# Tuning a nanobody against acyl carrier protein

The starting design is a nanobody that sits against the helices of an acyl carrier protein from Gammaproteobacteria, using all three CDR loops. The structures are computed, and every verdict on binding is a prediction drawn from a modeled interface rather than a measurement.

Target sequence: MTSIQNQIEELLGTFWDEREIAIASDPTSINDLGAPMDSLTACEAMIDIDVIVGKKVPVEVVIRNGGYESRDQFIQQVTEGVLTYLGKGNE

Starting nanobody: EVQLVESGGGLVQAGGSLGLSCSASGLTSRILFMGWYRQAPGKQREFVARIFPSGDTDYADTVKGRFTISRDNAKNTVYLQMNSLKPEDTAVYYCSSYVLRSGQYWGQGTLVTVSS

A model of the two together, with the target as the first chain:
């Protein structure tokens, strides 16, 4: 059960860290609504998520409109959204 | 850009074992996972195994319990230990890496032949 959760979290952490480097290299960059990870950029992570989970997960049920303010928030909320969508009827 | 080099293929008798290795070079910082696929003559390329930097692994049902994927994090190298080999394992084995936001990259392949 937890293997797919760990893989999603690892992906999202790598995604955040790579994006943080890109933001730091552009001093004029401003996140949507002031968040470090804007919602449009966060939606890009779903392309890679679909690969890991083997099916299309709708961005609108996972990615929040205001973006994310921290690494932990991004990882936790996106992972929870993906697992909730996938976990549907598995109990 | 990522470049993948496989090694270790060859001829082996059924029931035997063989180890494959693959090293990655180039822009390896965005590699999310590495793995192995295989393609038998006349068939589609199929997933065999993948491994994440954390050590988490996934296997195709047809190889579970017989194949083990591992990695050397310091060298960006992955290994596939193949045990209890069967003639149906005969294929060209391709190393792969998934690069965040760029997709999947492939090595040139290494032939594994399992004789009965």

Numbering runs sequentially along each chain, not by an antibody scheme. CDR1 rests on target Leu11, Glu18, Val51 and Ile52. CDR2 covers target Gln7, Glu10 and Ile52, while CDR3 reaches Thr14, Phe15, Glu18, Asp48 and Val51. Each round makes swaps in the nanobody and is compared with the template, the best design so far.

## Round 1

The swaps are Phe33→Tyr and Leu100→Trp. Phe33 rests on target Val51, and Leu100 on target Thr14, Phe15 and Asp48. The result is a predicted loss, with no reliable pose. Tryptophan may be too bulky, or tyrosine's hydroxyl may suit the nonpolar valine poorly.

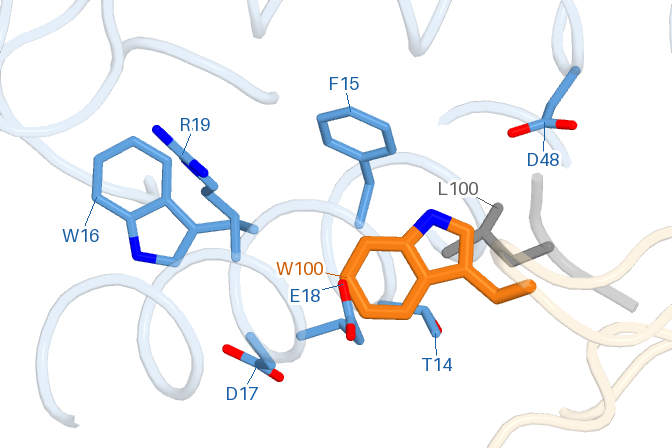
Leu100→Trp is overlaid on the template's pose near target Thr14, Phe15 and Asp48, with the old side chain gray, the new one orange and target residues blue. Throughout, dashed lines are the polar contacts of just the one model drawn; the text follows the consensus of the predictions, so the two can differ.

## Round 2

Arg30→Asn changes a residue touching target Glu18, and Phe52→His one lying against target Gln7, Glu10 and Ile52. This brings a predicted loss, and the placement becomes uncertain. Asparagine lacks arginine's reach and charge, while histidine is probably a poorer partner for isoleucine.

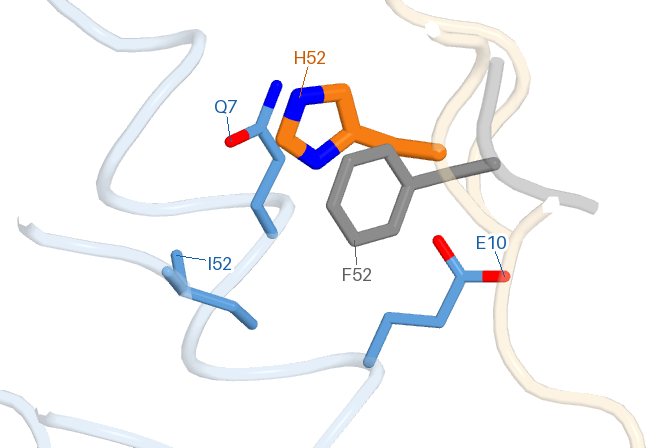
Phe52→His is overlaid on the template's pose by target Gln7, Glu10 and Ile52.

## Round 3

Phe33→Leu and Leu100→Tyr revisit the contacts with target Val51 and the Phe15 patch. They come with Asp58→Ala, where the aspartate hydrogen-bonds to target Gln7. A predicted loss follows, without a convincing pose. Alanine cannot make that bond, though either other swap could also contribute.

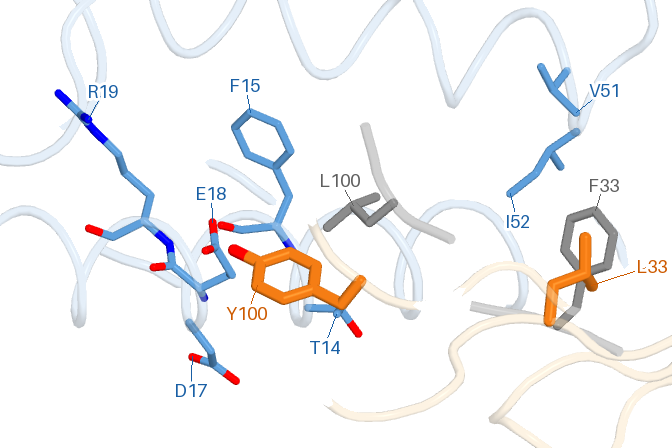
Leu100→Tyr and Phe33→Leu are overlaid on the template's pose near target Phe15, Glu18 and Val51.

## Round 4

Next come Ser54→Asp and Arg101→Glu. Ser54 hydrogen-bonds to target Glu10 through side chain and backbone, and Arg101 touches target Phe15 and forms a salt bridge with Glu18. The pair gives a predicted loss. No dependable pose emerges, but repulsion is plausible, since both swaps put acids beside target glutamates.

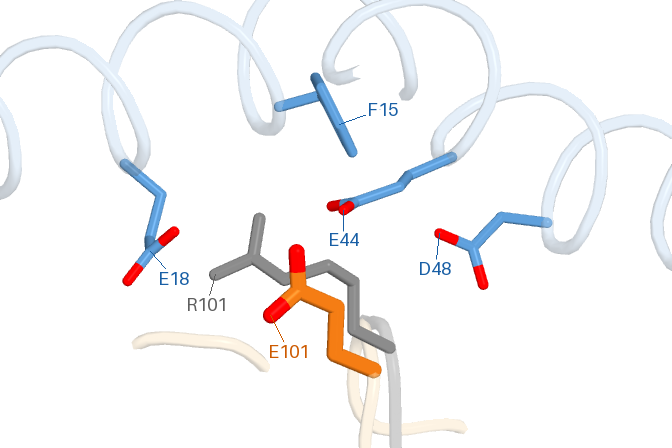
Arg101→Glu is overlaid on the template's pose among target Phe15, Glu18, Glu44 and Asp48.

## Round 5

Asp58→Ala, Leu100→Phe and Arg101→Glu alter the bond to target Gln7, the packing around target Phe15 and the salt bridge to target Glu18. Together they produce a predicted loss and an unsettled pose. Every aromatic tried at 100 has accompanied a loss, which hints at crowding, although none is tested alone.

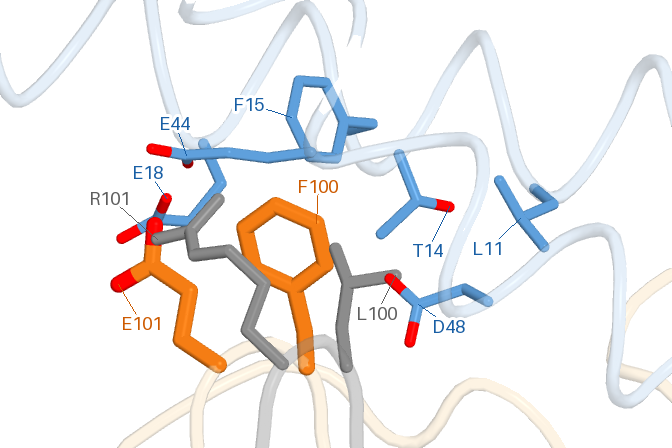
Leu100→Phe and Arg101→Glu are overlaid on the template's pose near target Phe15, Glu18 and Asp48.

## Round 6

This round combines Arg50→Lys, Asp56→Pro and Tyr98→Asp. Arg50 hydrogen-bonds to the backbone of target Ile52, and Asp56 grazes target Ser3, Asn6 and Gln7. Tyr98 hydrogen-bonds to target Asp48 and leans on Val51.

Predicted binding is essentially unchanged, so the template stays. The nanobody sits differently, however: Pro56 meets target Ile21 and Ala22, Lys50 brushes Ile21, and Asp98 lies near the like-charged target Glu10. The tie therefore does not show that the original site tolerates these swaps.

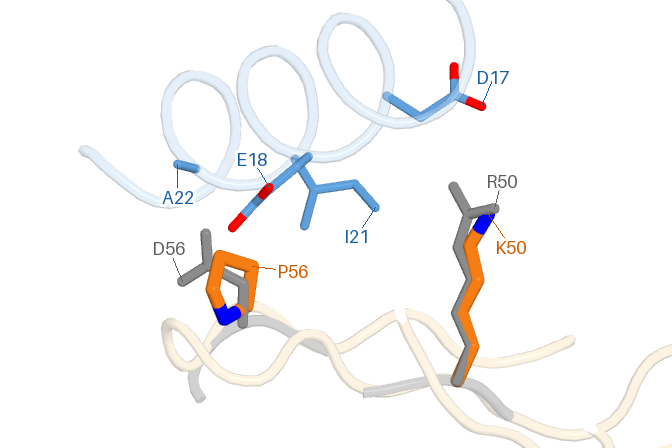
Asp56→Pro and Arg50→Lys appear near target Ile21 and Ala22, with the old binder overlaid on the new pose.

## Round 7

Phe52→Pro replaces the ring against target Gln7, Glu10 and Ile52, and Ser54→Val replaces the serine bonded to target Glu10. The outcome is a predicted loss, with the pose in doubt. Proline covers less surface and may distort CDR2.

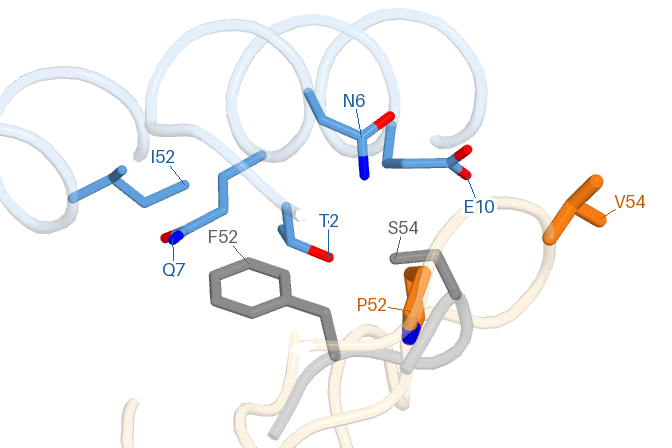
Phe52→Pro and Ser54→Val are shown near target Gln7, Glu10 and Ile52.

## Round 8

Arg50→Ala and Ser54→Tyr change hydrogen-bond donors to the target's Ile52 backbone and Glu10, respectively. This variant registers a predicted loss and cannot be placed reliably. Alanine has no way to reach that backbone, a likely cost whatever the tyrosine does.

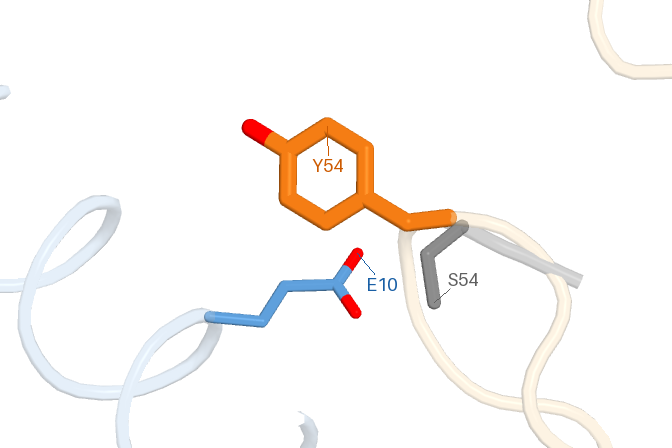
Ser54→Tyr is overlaid on the template's pose beside target Glu10.

## Round 9

Arg50→Lys and Tyr98→Lys put lysines at the contacts with target Ile52 and with target Asp48 and Val51. Again there is a predicted loss and no trustworthy pose. Complementary charge is apparently not enough: lysine may reproduce neither arginine's bonding geometry nor tyrosine's packing.

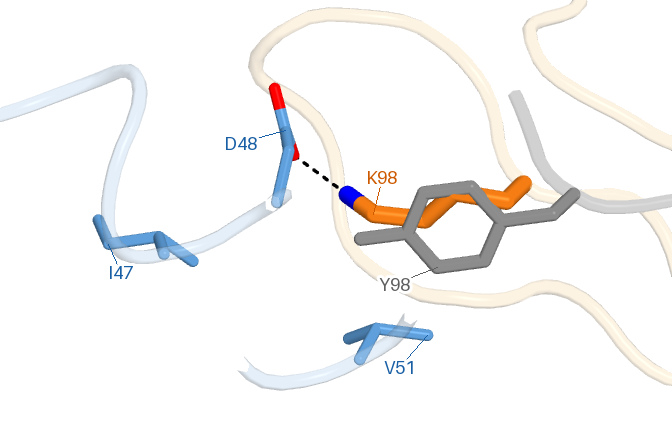
Tyr98→Lys is shown by target Ile47, Asp48 and Val51.

## Round 10

The swaps are Ser54→Arg, at the serine bonded to target Glu10, and Leu100→Met, at the leucine against target Thr14, Phe15 and Asp48. They deliver a predicted gain, and both enter the template.

Arg54 keeps the backbone bond to target Glu10 and lies against it. Met100 touches target Leu11, Thr14, Phe15 and Glu18, leaving Asp48. Nanobody Asp56 now packs against target Gln7, while Phe52 loses Glu10. A positive charge on this acidic surface and a flexible nonpolar chain could each help.

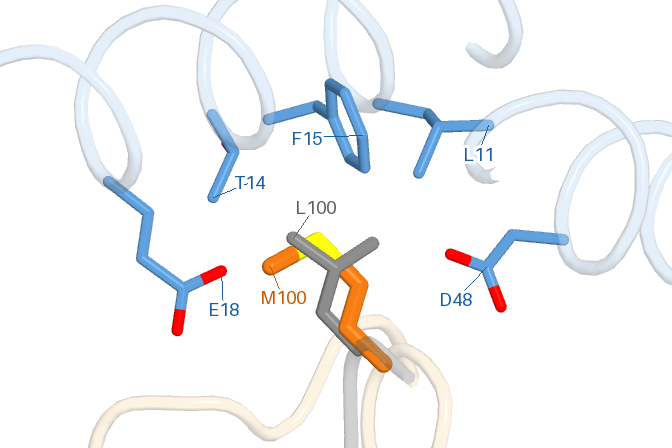
Leu100→Met is shown among target Leu11, Thr14, Phe15, Glu18 and Asp48.

## Round 11

Asp56→Ser changes the residue now against target Gln7, and Tyr98→Leu the one holding target Asp48 and Val51. The combination shows a predicted loss, with no firm pose. Leucine cannot hydrogen-bond to Asp48, but the blame cannot be assigned to either swap.

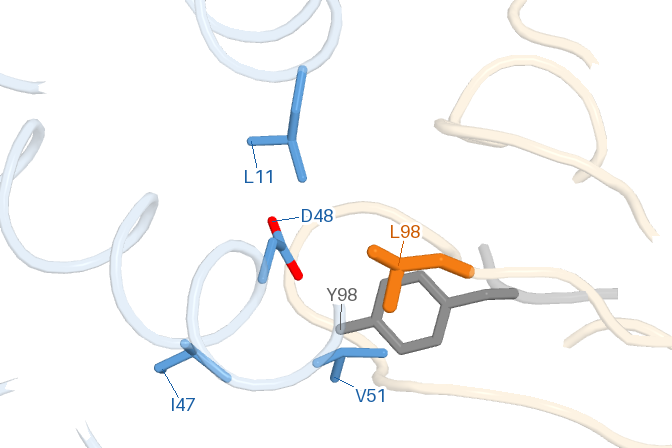
Tyr98→Leu is shown near target Leu11, Asp48 and Val51.

## Round 12

Arg54→Asn and Asp56→Tyr alter the CDR2 residues against target Glu10 and Gln7. A predicted loss results, and the placement is unreliable. Asparagine gives up the positive charge, and tyrosine may be too large for its spot.

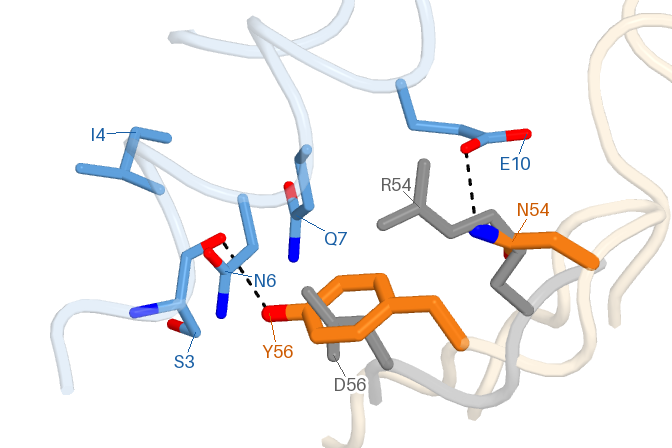
Asp56→Tyr and Arg54→Asn are shown near target Ser3, Gln7 and Glu10.

## Round 13

Here the swaps are Phe33→Trp, Pro53→Lys and Asp58→Leu. The old residues contact target Val51, Glu10 and Gln7, respectively. The predicted loss is large, and no credible pose remains. Added bulk, a loosened loop and a missing hydrogen bond are all possible causes.

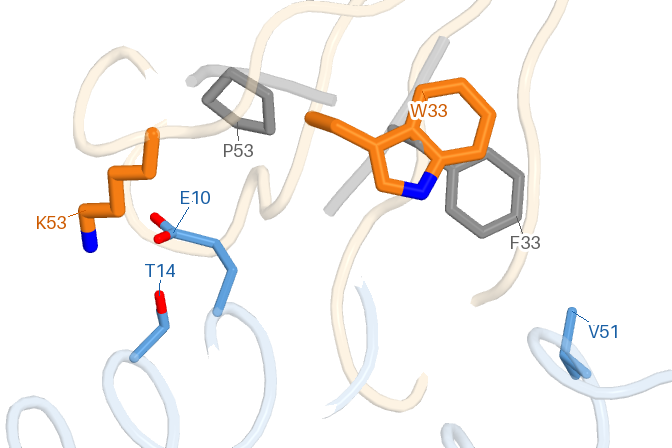
Pro53→Lys and Phe33→Trp are shown near target Glu10, Thr14 and Val51.

## Round 14

Leu32→Ile is paired with Arg101→Leu. Leu32 rests on target Leu11 and Ile52. Arg101 touches target Phe15, forms a salt bridge with Glu18 and, in this template, bonds to Asp48 through its backbone. The pair earns a predicted gain and is carried forward.

Ile32 retains only target Leu11. Leu101 keeps target Phe15 and the backbone bond, and adds packing against Glu44 and Ile47. Nanobody Asp56 eases off target Gln7, and Met100 off Leu11. The salt bridge is evidently dispensable here, perhaps because nonpolar packing compensates, though Ile32 may share the credit.

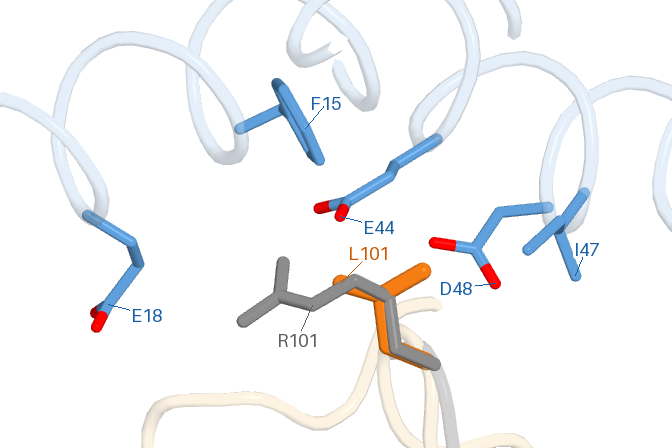
Arg101→Leu is shown among target Phe15, Glu18, Glu44, Ile47 and Asp48.

## Round 15

Ser29→His and Asp56→Leu involve marginal contacts: Ser29 skims target Glu18, and Asp56 skims target Ser3, Asn6 and Gln7. The variant suffers a large predicted loss and has no reliable pose. Such light contacts hardly explain it, although leucine may fit badly among those polar residues.

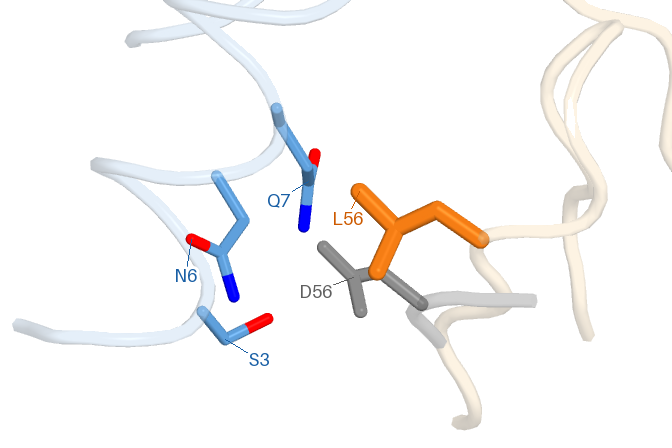
Asp56→Leu is shown beside target Ser3, Asn6 and Gln7.

## Round 16

Tyr98→Leu returns at the contact with target Asp48 and Val51, now with Met100→Leu at target Thr14, Phe15 and Glu18. The prediction stays about level, and the template is kept.

Leu98 holds only target Val51, while Leu100 matches methionine's contacts. Nanobody Phe33 picks up target Ile52, and Leu101 loses Ile47. Tyrosine's hydrogen bond thus seems optional in this background.

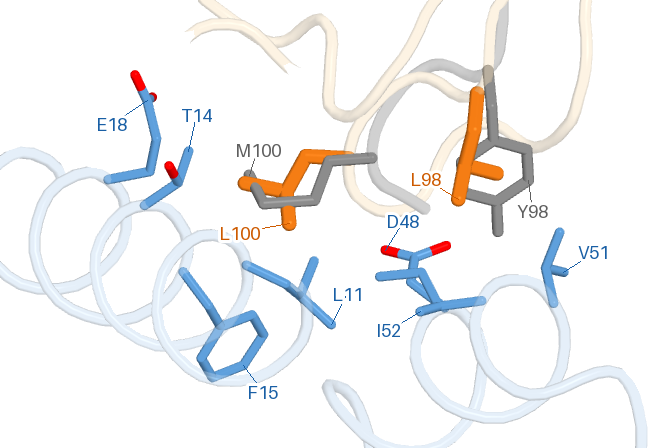
Met100→Leu and Tyr98→Leu are shown near target Phe15, Glu18, Asp48 and Val51.

## Round 17

This round makes Asp56→Ser, Val99→Leu and Met100→Leu. Asp56 only grazes target Ser3, Asn6 and Gln7, Val99 has no consistent target contact, and Met100 lies on target Thr14, Phe15 and Glu18. A predicted gain makes this the new template.

Ser56 hydrogen-bonds to target Ser3 and Gln7 and packs against the latter. Leu99 still lacks a steady contact, and Leu100 keeps target Phe15 and Glu18. Nanobody Arg30 gains target Thr14, while Pro53 loses Glu10 and Leu101 loses Ile47. Serine's bonds are a plausible explanation, but it also features in round 11's loss, so context probably matters.

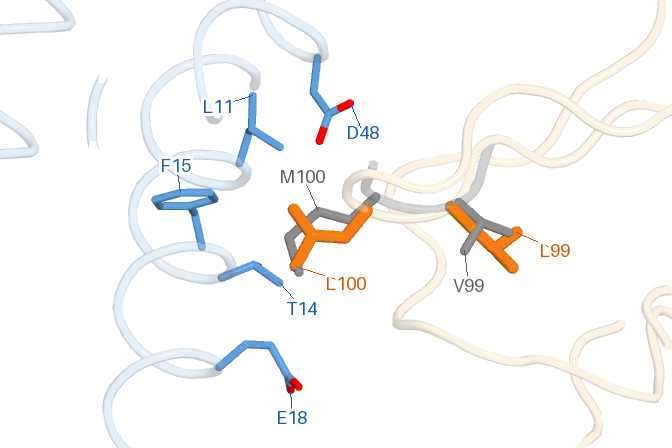
Met100→Leu and Val99→Leu are shown with target Thr14, Phe15 and Glu18.

## Round 18

Arg30→His, Arg50→Trp and Asp58→Gln change polar contacts. Arg30 touches target Thr14 and forms a salt bridge with Glu18. Arg50 bonds to target Gln7 and the Ile52 backbone, and Asp58 also bonds to Gln7. The outcome is a large predicted loss with an uncertain pose, probably because several of these links are disturbed at once.

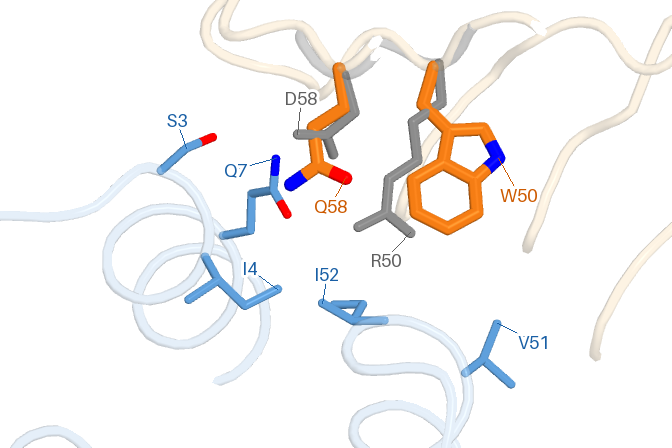
Arg50→Trp and Asp58→Gln are overlaid on the template's pose near target Gln7, Val51 and Ile52.

## Round 19

Ser56→Leu replaces the serine bonded to target Ser3 and Gln7, and Leu100→Met the leucine against target Phe15 and Glu18. A large predicted loss follows, with no dependable pose. Methionine serves in earlier templates, whereas Leu56 now appears in a second large loss, making it the likelier cause.

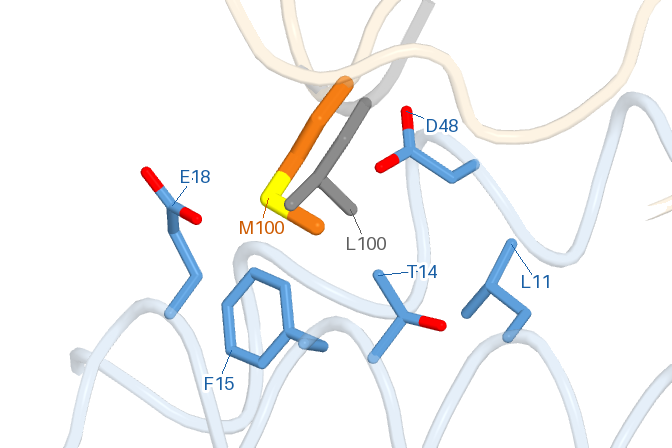
Leu100→Met is shown near target Thr14, Phe15 and Glu18.

## What this target wants

The best design comes from round 17 and carries Leu32→Ile, Ser54→Arg, Asp56→Ser, Val99→Leu and Arg101→Leu. It shows a large predicted gain over the start, with moderate confidence in its modeled interface.

Final nanobody: EVQLVESGGGLVQAGGSLGLSCSASGLTSRIIFMGWYRQAPGKQREFVARIFPRGSTDYADTVKGRFTISRDNAKNTVYLQMNSLKPEDTAVYYCSSYLLLSGQYWGQGTLVTVSS

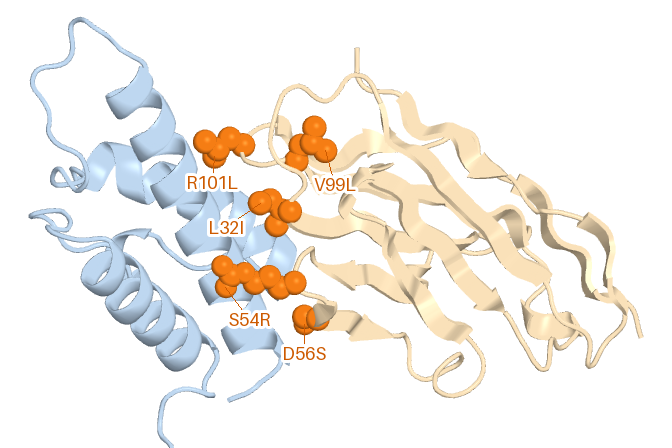
The final complex shows the target in pale blue and the nanobody in pale orange, with side chains that differ from the start as orange spheres.

Since swaps are always tested together, lessons about single positions remain inferences. The predictions favor nonpolar cover for the target's hydrophobic residues: nanobody Ile32 on Leu11, Phe33 on Val51 and Ile52, Phe52 on Ile52, and leucines at 100 and 101 on Phe15. Methionine is also tolerated at 100.

Around that core, they favor well-placed polar groups. Nanobody Arg50, Ser56 and Asp58 bond to target Gln7, and Arg30 pairs with target Glu18. Arg54 lies on target Glu10, although it is also near the like-charged target Arg71. Tyr98 bonds to target Asp48 and covers Val51, with leucine a possible substitute in some backgrounds.

The predictions argue against aromatics at 100, acids at 54 or 101, and leucine or tyrosine at 56. They also favor leaving Arg30, Phe33, Arg50, Phe52 and Asp58 in place, since no variant replacing any of them yields a predicted gain.